User: The target is a Streptomyces NAD-dependent epimerase/dehydratase family protein.

Target sequence: MPDTHSTATPAIPRRALVTGAAGFIGSHLAQTLAQAGTTVIGVDRRDPTRDQTAAANLAPLHGLPGYLHITADLLNCAIDPLLFDADAIFHLAGIPGVRPSWGPQFSEYVNANILATQRLLDAATRMRVPRLVVASSSSV

Starting nanobody: QVQLVESGGGLVQPGGRLRLSCAASGFTIDYAFMQWYRQSPGTERELVAAILVAVDATDYGDSVKGRFTISRDNAKTTVYLEMNSLKPEDTATYYCSADGRRRIYWGRGTQVTVSS

Computed backbone of the complex, before any changes:
Amino acid sequence: MPDTHSTATPAIPRRALVTGAAGFIGSHLAQTLAQAGTTVIGVDRRDPTRDQTAAANLAPLHGLPGYLHITADLLNCAIDPLLFDADAIFHLAGIPGVRPSWGPQFSEYVNANILATQRLLDAATRMRVPRLVVASSSSV
Amino acid sequence: QVQLVESGGGLVQPGGRLRLSCAASGFTIDYAFMQWYRQSPGTERELVAAILVAVDATDYGDSVKGRFTISRDNAKTTVYLEMNSLKPEDTATYYCSADGRRRIYWGRGTQVTVSS
């Protein structure tokens, strides 16, 4: 149960975007939301035909009523159509768990995640999405 | 008022083809999340296909993947289900649904019977 200082439990959204939906947390959240009656659009740049972990995470979502999965990169896809009539975004893309090697690949990874988040936040403002939940990978 | 009307069902032999149509009125389908379901007597509804029209993203139930194709024509406000290589197990009432602002809208269904 939430403590006395947390906000009230949010209402179950009618329609939500879940980024990072091919990840462990995102796929379980998407399944829980869809089973509760939420229409869920899941988006993740990992391709389940080439990524066994993504495929395993997405398997319970195949054919699940109310769920649609989109393999896309938030850096270059059209985000606004994904948010039409959405009343919540669950932004889970960019979860740490596998660190790239040090060097230029790490810098590109960090910059891509920041830019993808910025594009998503701009779209959320344009589409007037009332609720945004962002997963953090680090303590603040 | 939103209405969904399915058509194109009928009797077909195994291995045959049908195209179902779901004509929508009362809203445009440009951004719609639309689905096809089917149900046989005594069973729960089964997801057949889904489309997010704005980005042409689709998904299919395992039993129909590779045989059925969902598509759309925005000018006609219509979503289609192309059904190929039909089997007796595909016999069902097929329903179209659309996710509206406050509720999911359903059509009345169209019967598909696959029999010799």

Reply: All structures and outcomes here are computed predictions rather than measurements, so real binding may differ.

User: What do the binder mutations p.Ala54Ile and p.Val55Met do in the first trial?

Reply: The variant is predicted to bind far more weakly. Both original CDR2 residues rest against target Pro81, and Val55 also meets target Leu82. Larger side chains may crowd this helix, but the variant cannot be placed reliably enough to tell.

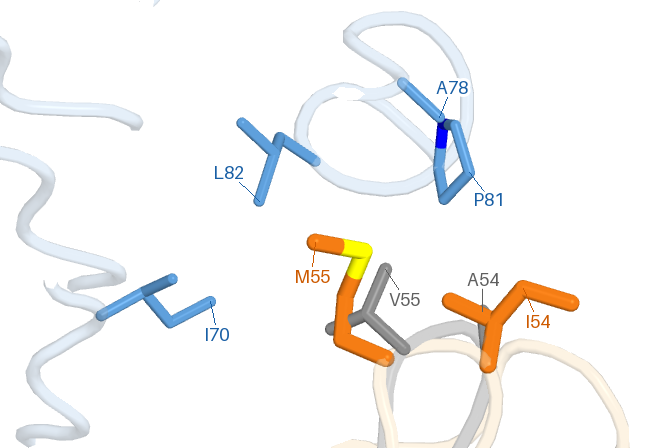
Mutations p.Ala54Ile and p.Val55Met near target Pro81 and Leu82, with old side chains gray, new ones orange and target residues blue. These views use one predicted model apiece and draw its polar contacts as dashes; only those that persist from model to model count as bonds in the text.

User: What about p.Phe33Leu with p.Ala50Phe?

Reply: The modelled interaction gets much weaker, with no dependable pose. Binder Phe33 in CDR1 originally covers target Thr39, Gly66 and Leu68, while binder Ala50 grazes that leucine. Moving the aromatic ring could leave a gap at one position and crowd the other.

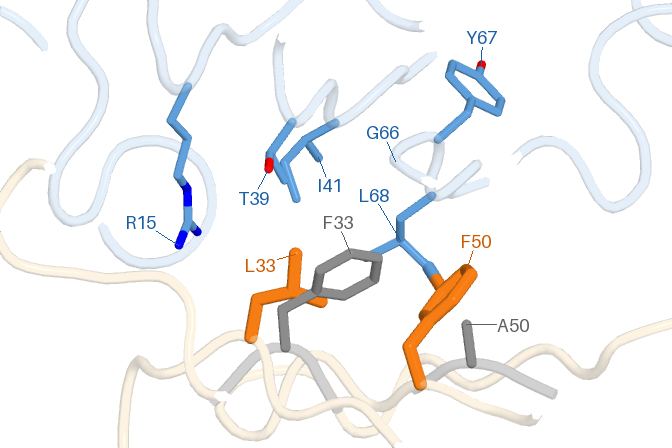
Mutations p.Phe33Leu and p.Ala50Phe near target Thr39, Gly66 and Leu68.

User: And p.Asp59Glu with p.Asp99Leu?

Reply: This is a far poorer predicted binder, and its placement is uncertain. Binder Asp59 is peripheral, but Asp99 in CDR3 forms a salt bridge with target Arg14 and a hydrogen bond with target Thr39. Leucine's side chain can make neither, which may contribute.

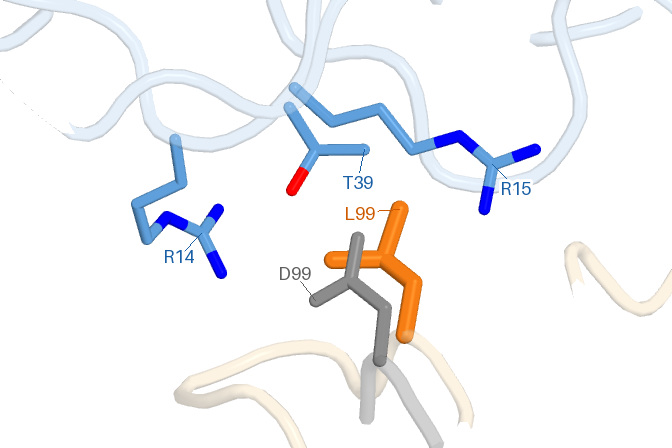
Mutation p.Asp99Leu near target Arg14, Arg15 and Thr39.

User: How do p.Thr58Val, p.Asp99Gly and p.Gly100Tyr fare?

Reply: The predicted effect is strongly negative, leaving the new contacts unknown. Binder Thr58 only brushes target Leu68. The binder again loses its Asp99 carboxylate, and tyrosine might disturb the backbone hydrogen bond from Gly100 to target Arg14.

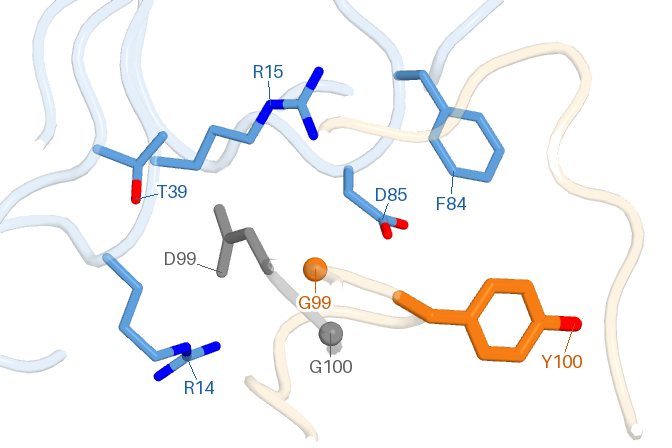
Mutations p.Asp99Gly and p.Gly100Tyr near target Arg14, Thr39 and Asp85.

User: What follows from p.Phe33Pro, p.Ile51Phe and p.Ala57Thr?

Reply: Predicted binding is much weaker, without a trustworthy pose. Proline removes the binder's ring from target Leu68 and may distort the backbone. Binder Ile51 originally skims that leucine and Ala57 meets target Ile70, so any of the three could matter.

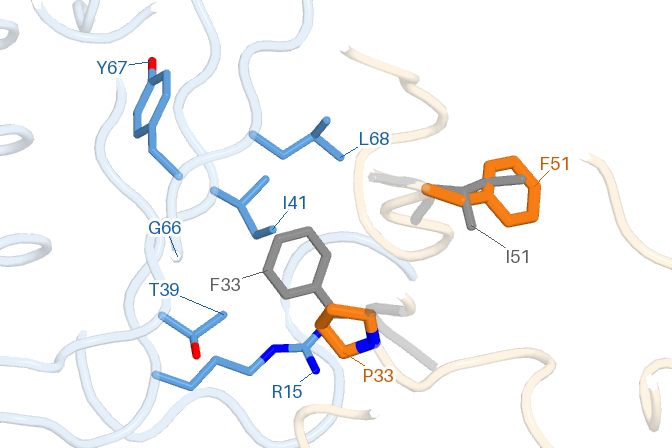
Mutations p.Phe33Pro and p.Ile51Phe, overlaid on the earlier pose, near target Thr39 and Leu68.

User: What about p.Leu52Trp, p.Val55Leu and p.Asp59Thr?

Reply: The modelled interaction becomes far weaker. Binder Leu52 lies against target Ile41 and Leu68, where tryptophan may be too bulky. With no reliable new contacts, its effect cannot be separated from those of the other two mutations.

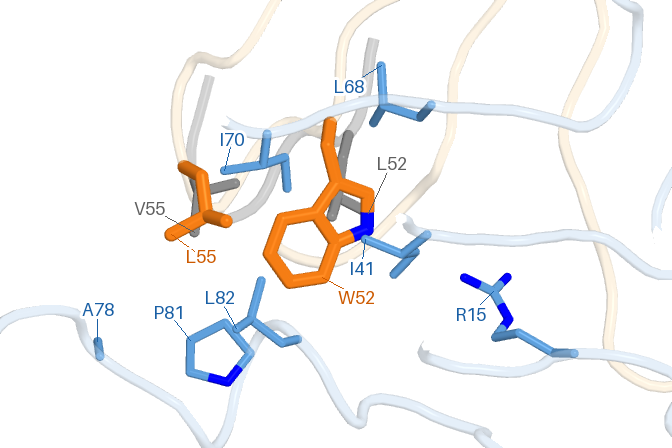
Mutations p.Leu52Trp and p.Val55Leu near target Ile41, Leu68 and Leu82.

User: And p.Phe33Gln, p.Ile51Tyr and p.Ala54Met?

Reply: This variant is predicted to bind more weakly, in a different pose. Binder Gln33 hydrogen-bonds to the backbone of target Ala78, binder Met54 trades target Pro81 for Ile70, Ala72 and Cys77, and binder Tyr51 finds no steady partner. These contacts apparently do not make up for the original ones.

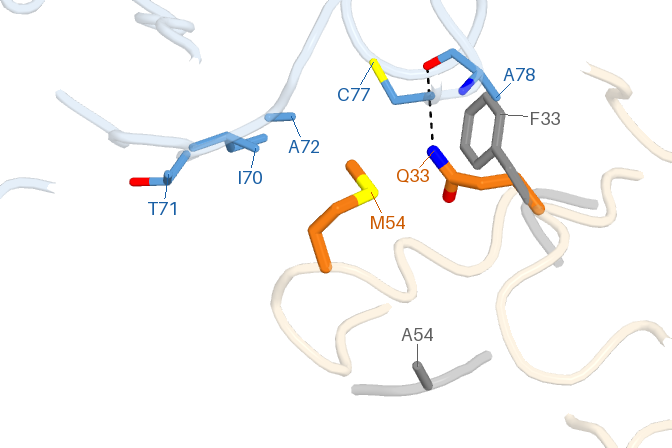
Mutations p.Phe33Gln and p.Ala54Met, with the old binder overlaid on the variant's pose, near target Ile70, Cys77 and Ala78.

User: How about p.Tyr31Met, p.Phe33Tyr and p.Asp99Tyr?

Reply: They make a much poorer predicted binder, so the starting nanobody remains the working design. No convincing pose emerges. Possible costs include removing the binder's Tyr31 ring from target Pro81 and Phe84, and losing the salt bridge to target Arg14.

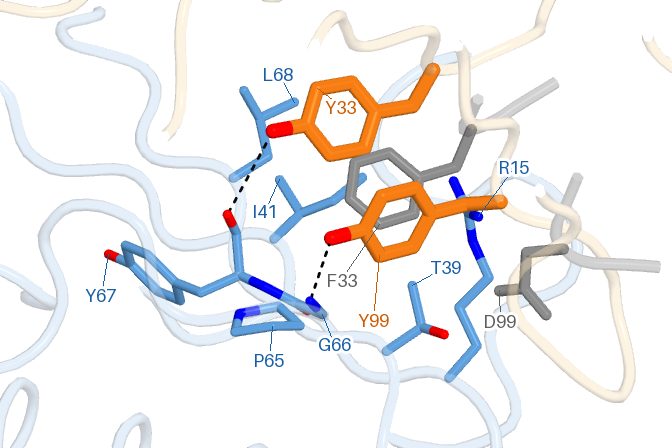
Mutations p.Phe33Tyr and p.Asp99Tyr near target Arg15, Thr39 and Leu68.

User: What do p.Val55Leu, p.Gly100Arg and p.Arg102Asp do?

Reply: The variant is predicted to bind more tightly and becomes the working design. Binder Arg100 exchanges glycine's backbone bond to target Arg14 for a salt bridge with target Asp85, a plausible but unisolated benefit. Binder Leu55 keeps valine's contacts with target Pro81 and Leu82, while position 102 still only grazes target Arg14.

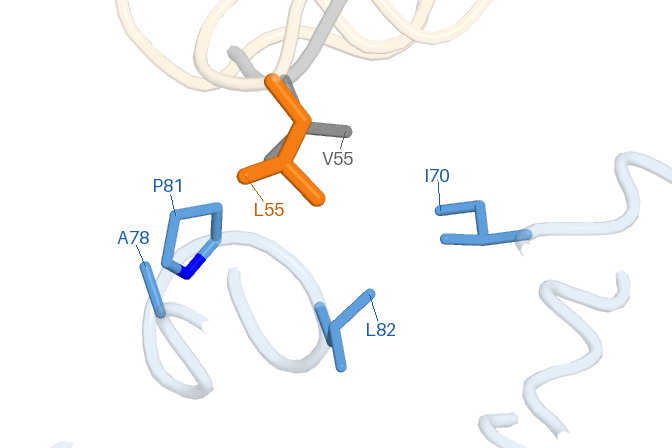
Mutation p.Val55Leu near target Pro81 and Leu82.

User: What about p.Met34Val with p.Asp102Lys?

Reply: The predicted effect is roughly neutral, and neither is kept. Binder Lys102 gains a backbone hydrogen bond to target Arg14 and a salt bridge with target Asp87, while position 34 has no steady contact either way. Losses elsewhere, including binder Tyr31 against target Pro81, may offset the gains.

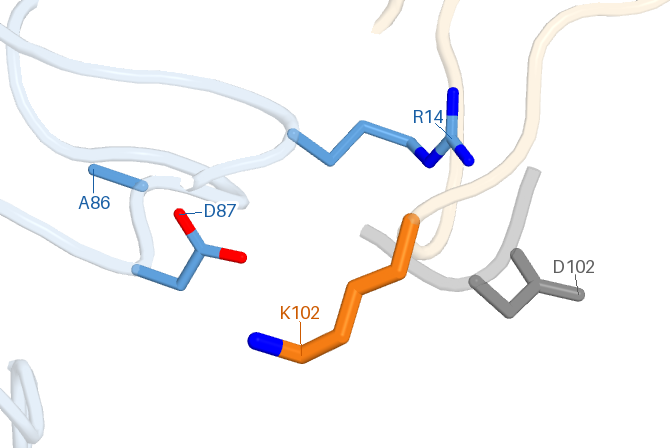
Mutation p.Asp102Lys near target Arg14 and Asp87.

User: And p.Tyr31Asn with p.Phe33Ile?

Reply: The modelled interaction gets weaker. Binder Asn31 keeps target Phe84 but loses Pro81. Binder Ile33 meets target Arg15 and Ile41 but gives up Thr39 and Leu68, suggesting it cannot span the patch as phenylalanine does. The salt bridge from binder Arg100 also disappears.

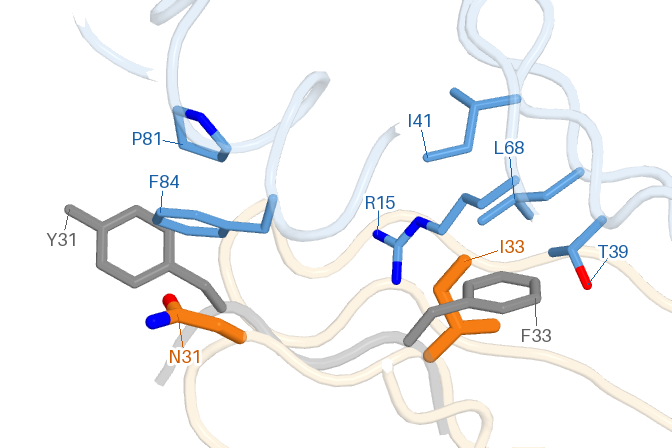
Mutations p.Tyr31Asn and p.Phe33Ile near target Ile41, Leu68 and Phe84.

User: How do p.Tyr31Trp, p.Leu52Val and p.Arg100Ser fare?

Reply: Binding is expected to be far weaker, and the pose is unresolved. Serine cannot keep the salt bridge to target Asp85, tryptophan may crowd target Pro81 and Phe84, and valine shortens a side chain already in only light contact.

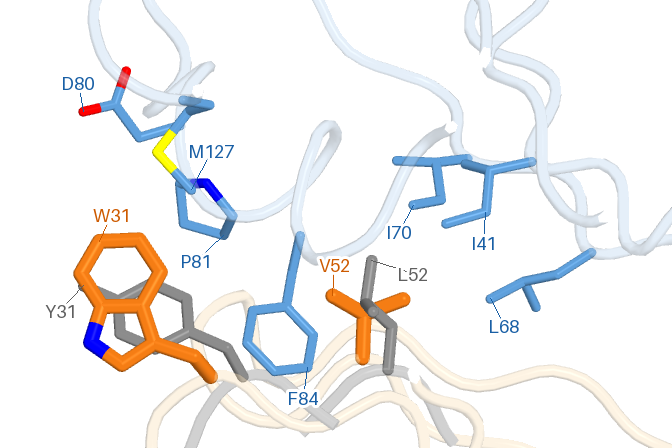
Mutations p.Tyr31Trp and p.Leu52Val near target Leu68, Pro81 and Phe84.

User: What follows from p.Phe33Met, p.Asp99Pro and p.Arg101Pro?

Reply: The predicted effect is sharply negative, with no credible placement. Binder Asp99 hydrogen-bonds to target Thr39, and the backbone of binder Arg101 to target Arg14 and Asp85. Prolines lack an amide hydrogen and restrict the loop, so they may break this network, while methionine removes the CDR1 ring at 33.

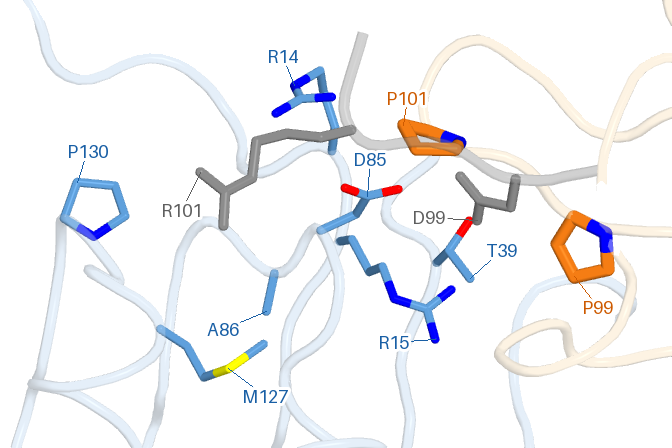
Mutations p.Asp99Pro and p.Arg101Pro near target Arg14, Thr39 and Asp85.

User: What about p.Tyr31Gly, p.Leu55Val and p.Asp102Lys?

Reply: This is a better predicted binder, and all three enter the working design. Binder Gly31 replaces ring contacts with a backbone hydrogen bond to target Arg15, and binder Val55 retains target Pro81 and Leu82. Binder Lys102 again engages target Arg14 and Asp87. Since it brings no net gain alongside p.Met34Val, the combination seems to matter.

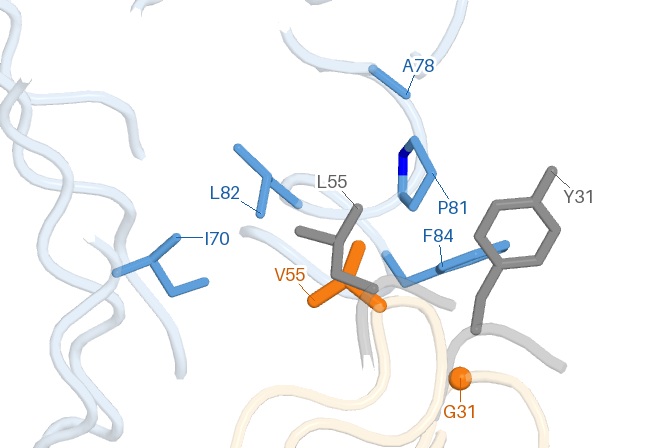
Mutations p.Tyr31Gly and p.Leu55Val near target Pro81, Leu82 and Phe84.

User: And p.Gly31Ile with p.Lys102Asp?

Reply: The pair is predicted to bind more weakly. Binder Ile31 reaches target Phe84, but both position 31 and binder Asp99 lose their bonds to target Arg15. Binder Asp102 cannot form lysine's salt bridge with target Asp87. Either mutation could be responsible.

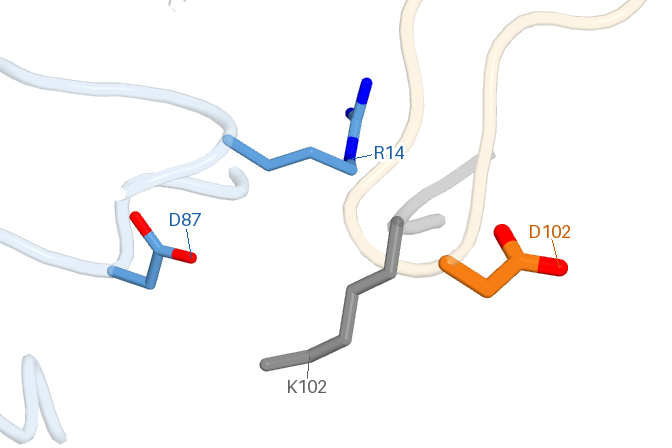
Mutation p.Lys102Asp near target Arg14 and Asp87.

User: What do p.Ala50Val and p.Arg101Tyr do?

Reply: The modelled interaction gets stronger, and both are kept. Binder Val50 sits against target Leu68, which alanine scarcely reaches, perhaps filling a small hydrophobic gap. Binder Tyr101 preserves arginine's backbone hydrogen bond to target Asp85, so its contacts explain no gain.

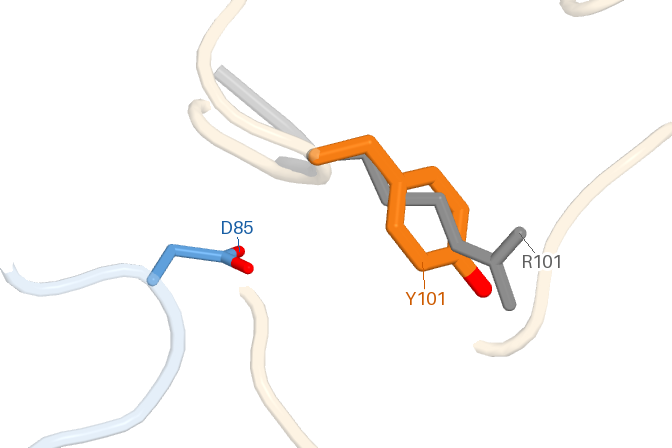
Mutation p.Arg101Tyr near target Asp85.

User: Which design is best overall, and what does this target want?

Reply: The working design now carries p.Tyr31Gly, p.Ala50Val, p.Gly100Arg, p.Arg101Tyr and p.Arg102Lys. It is predicted to bind far more tightly than the start, with a confidently modelled interface.

Best design: QVQLVESGGGLVQPGGRLRLSCAASGFTIDGAFMQWYRQSPGTERELVAVILVAVDATDYGDSVKGRFTISRDNAKTTVYLEMNSLKPEDTATYYCSADRYKRIYWGRGTQVTVSS

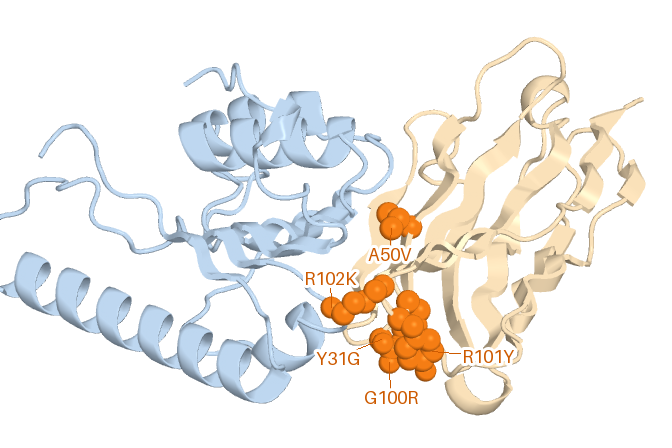
The whole final complex, with the target pale blue, the binder pale orange and side chains differing from the start as orange spheres.

The predictions favor a closely fitted hydrophobic surface beside a charged CDR3. Binder Phe33 spans target Thr39, Ile41 and Gly66 through Leu68. Modest aliphatic binder residues accompany it: Val50 on target Leu68, Leu52 on target Ile41, Ala57 on target Ile70, and Ala54 with valine or leucine at 55 on the target's Pro81 helix.

In CDR3, they favor acidic Asp99 facing target Arg14, Arg15 and Thr39, and basic Arg100 and Lys102 facing target Asp85 and Asp87, respectively. Binder positions 31 and 101 bond through their backbones, with glycine suiting 31 and arginine or tyrosine fitting 101.

The predictions argue against replacing binder Phe33 or Asp99, adding large side chains at 50, 52 or 54, or putting proline at 99 or 101. Because every trial combines mutations, these preferences for single positions remain inferences.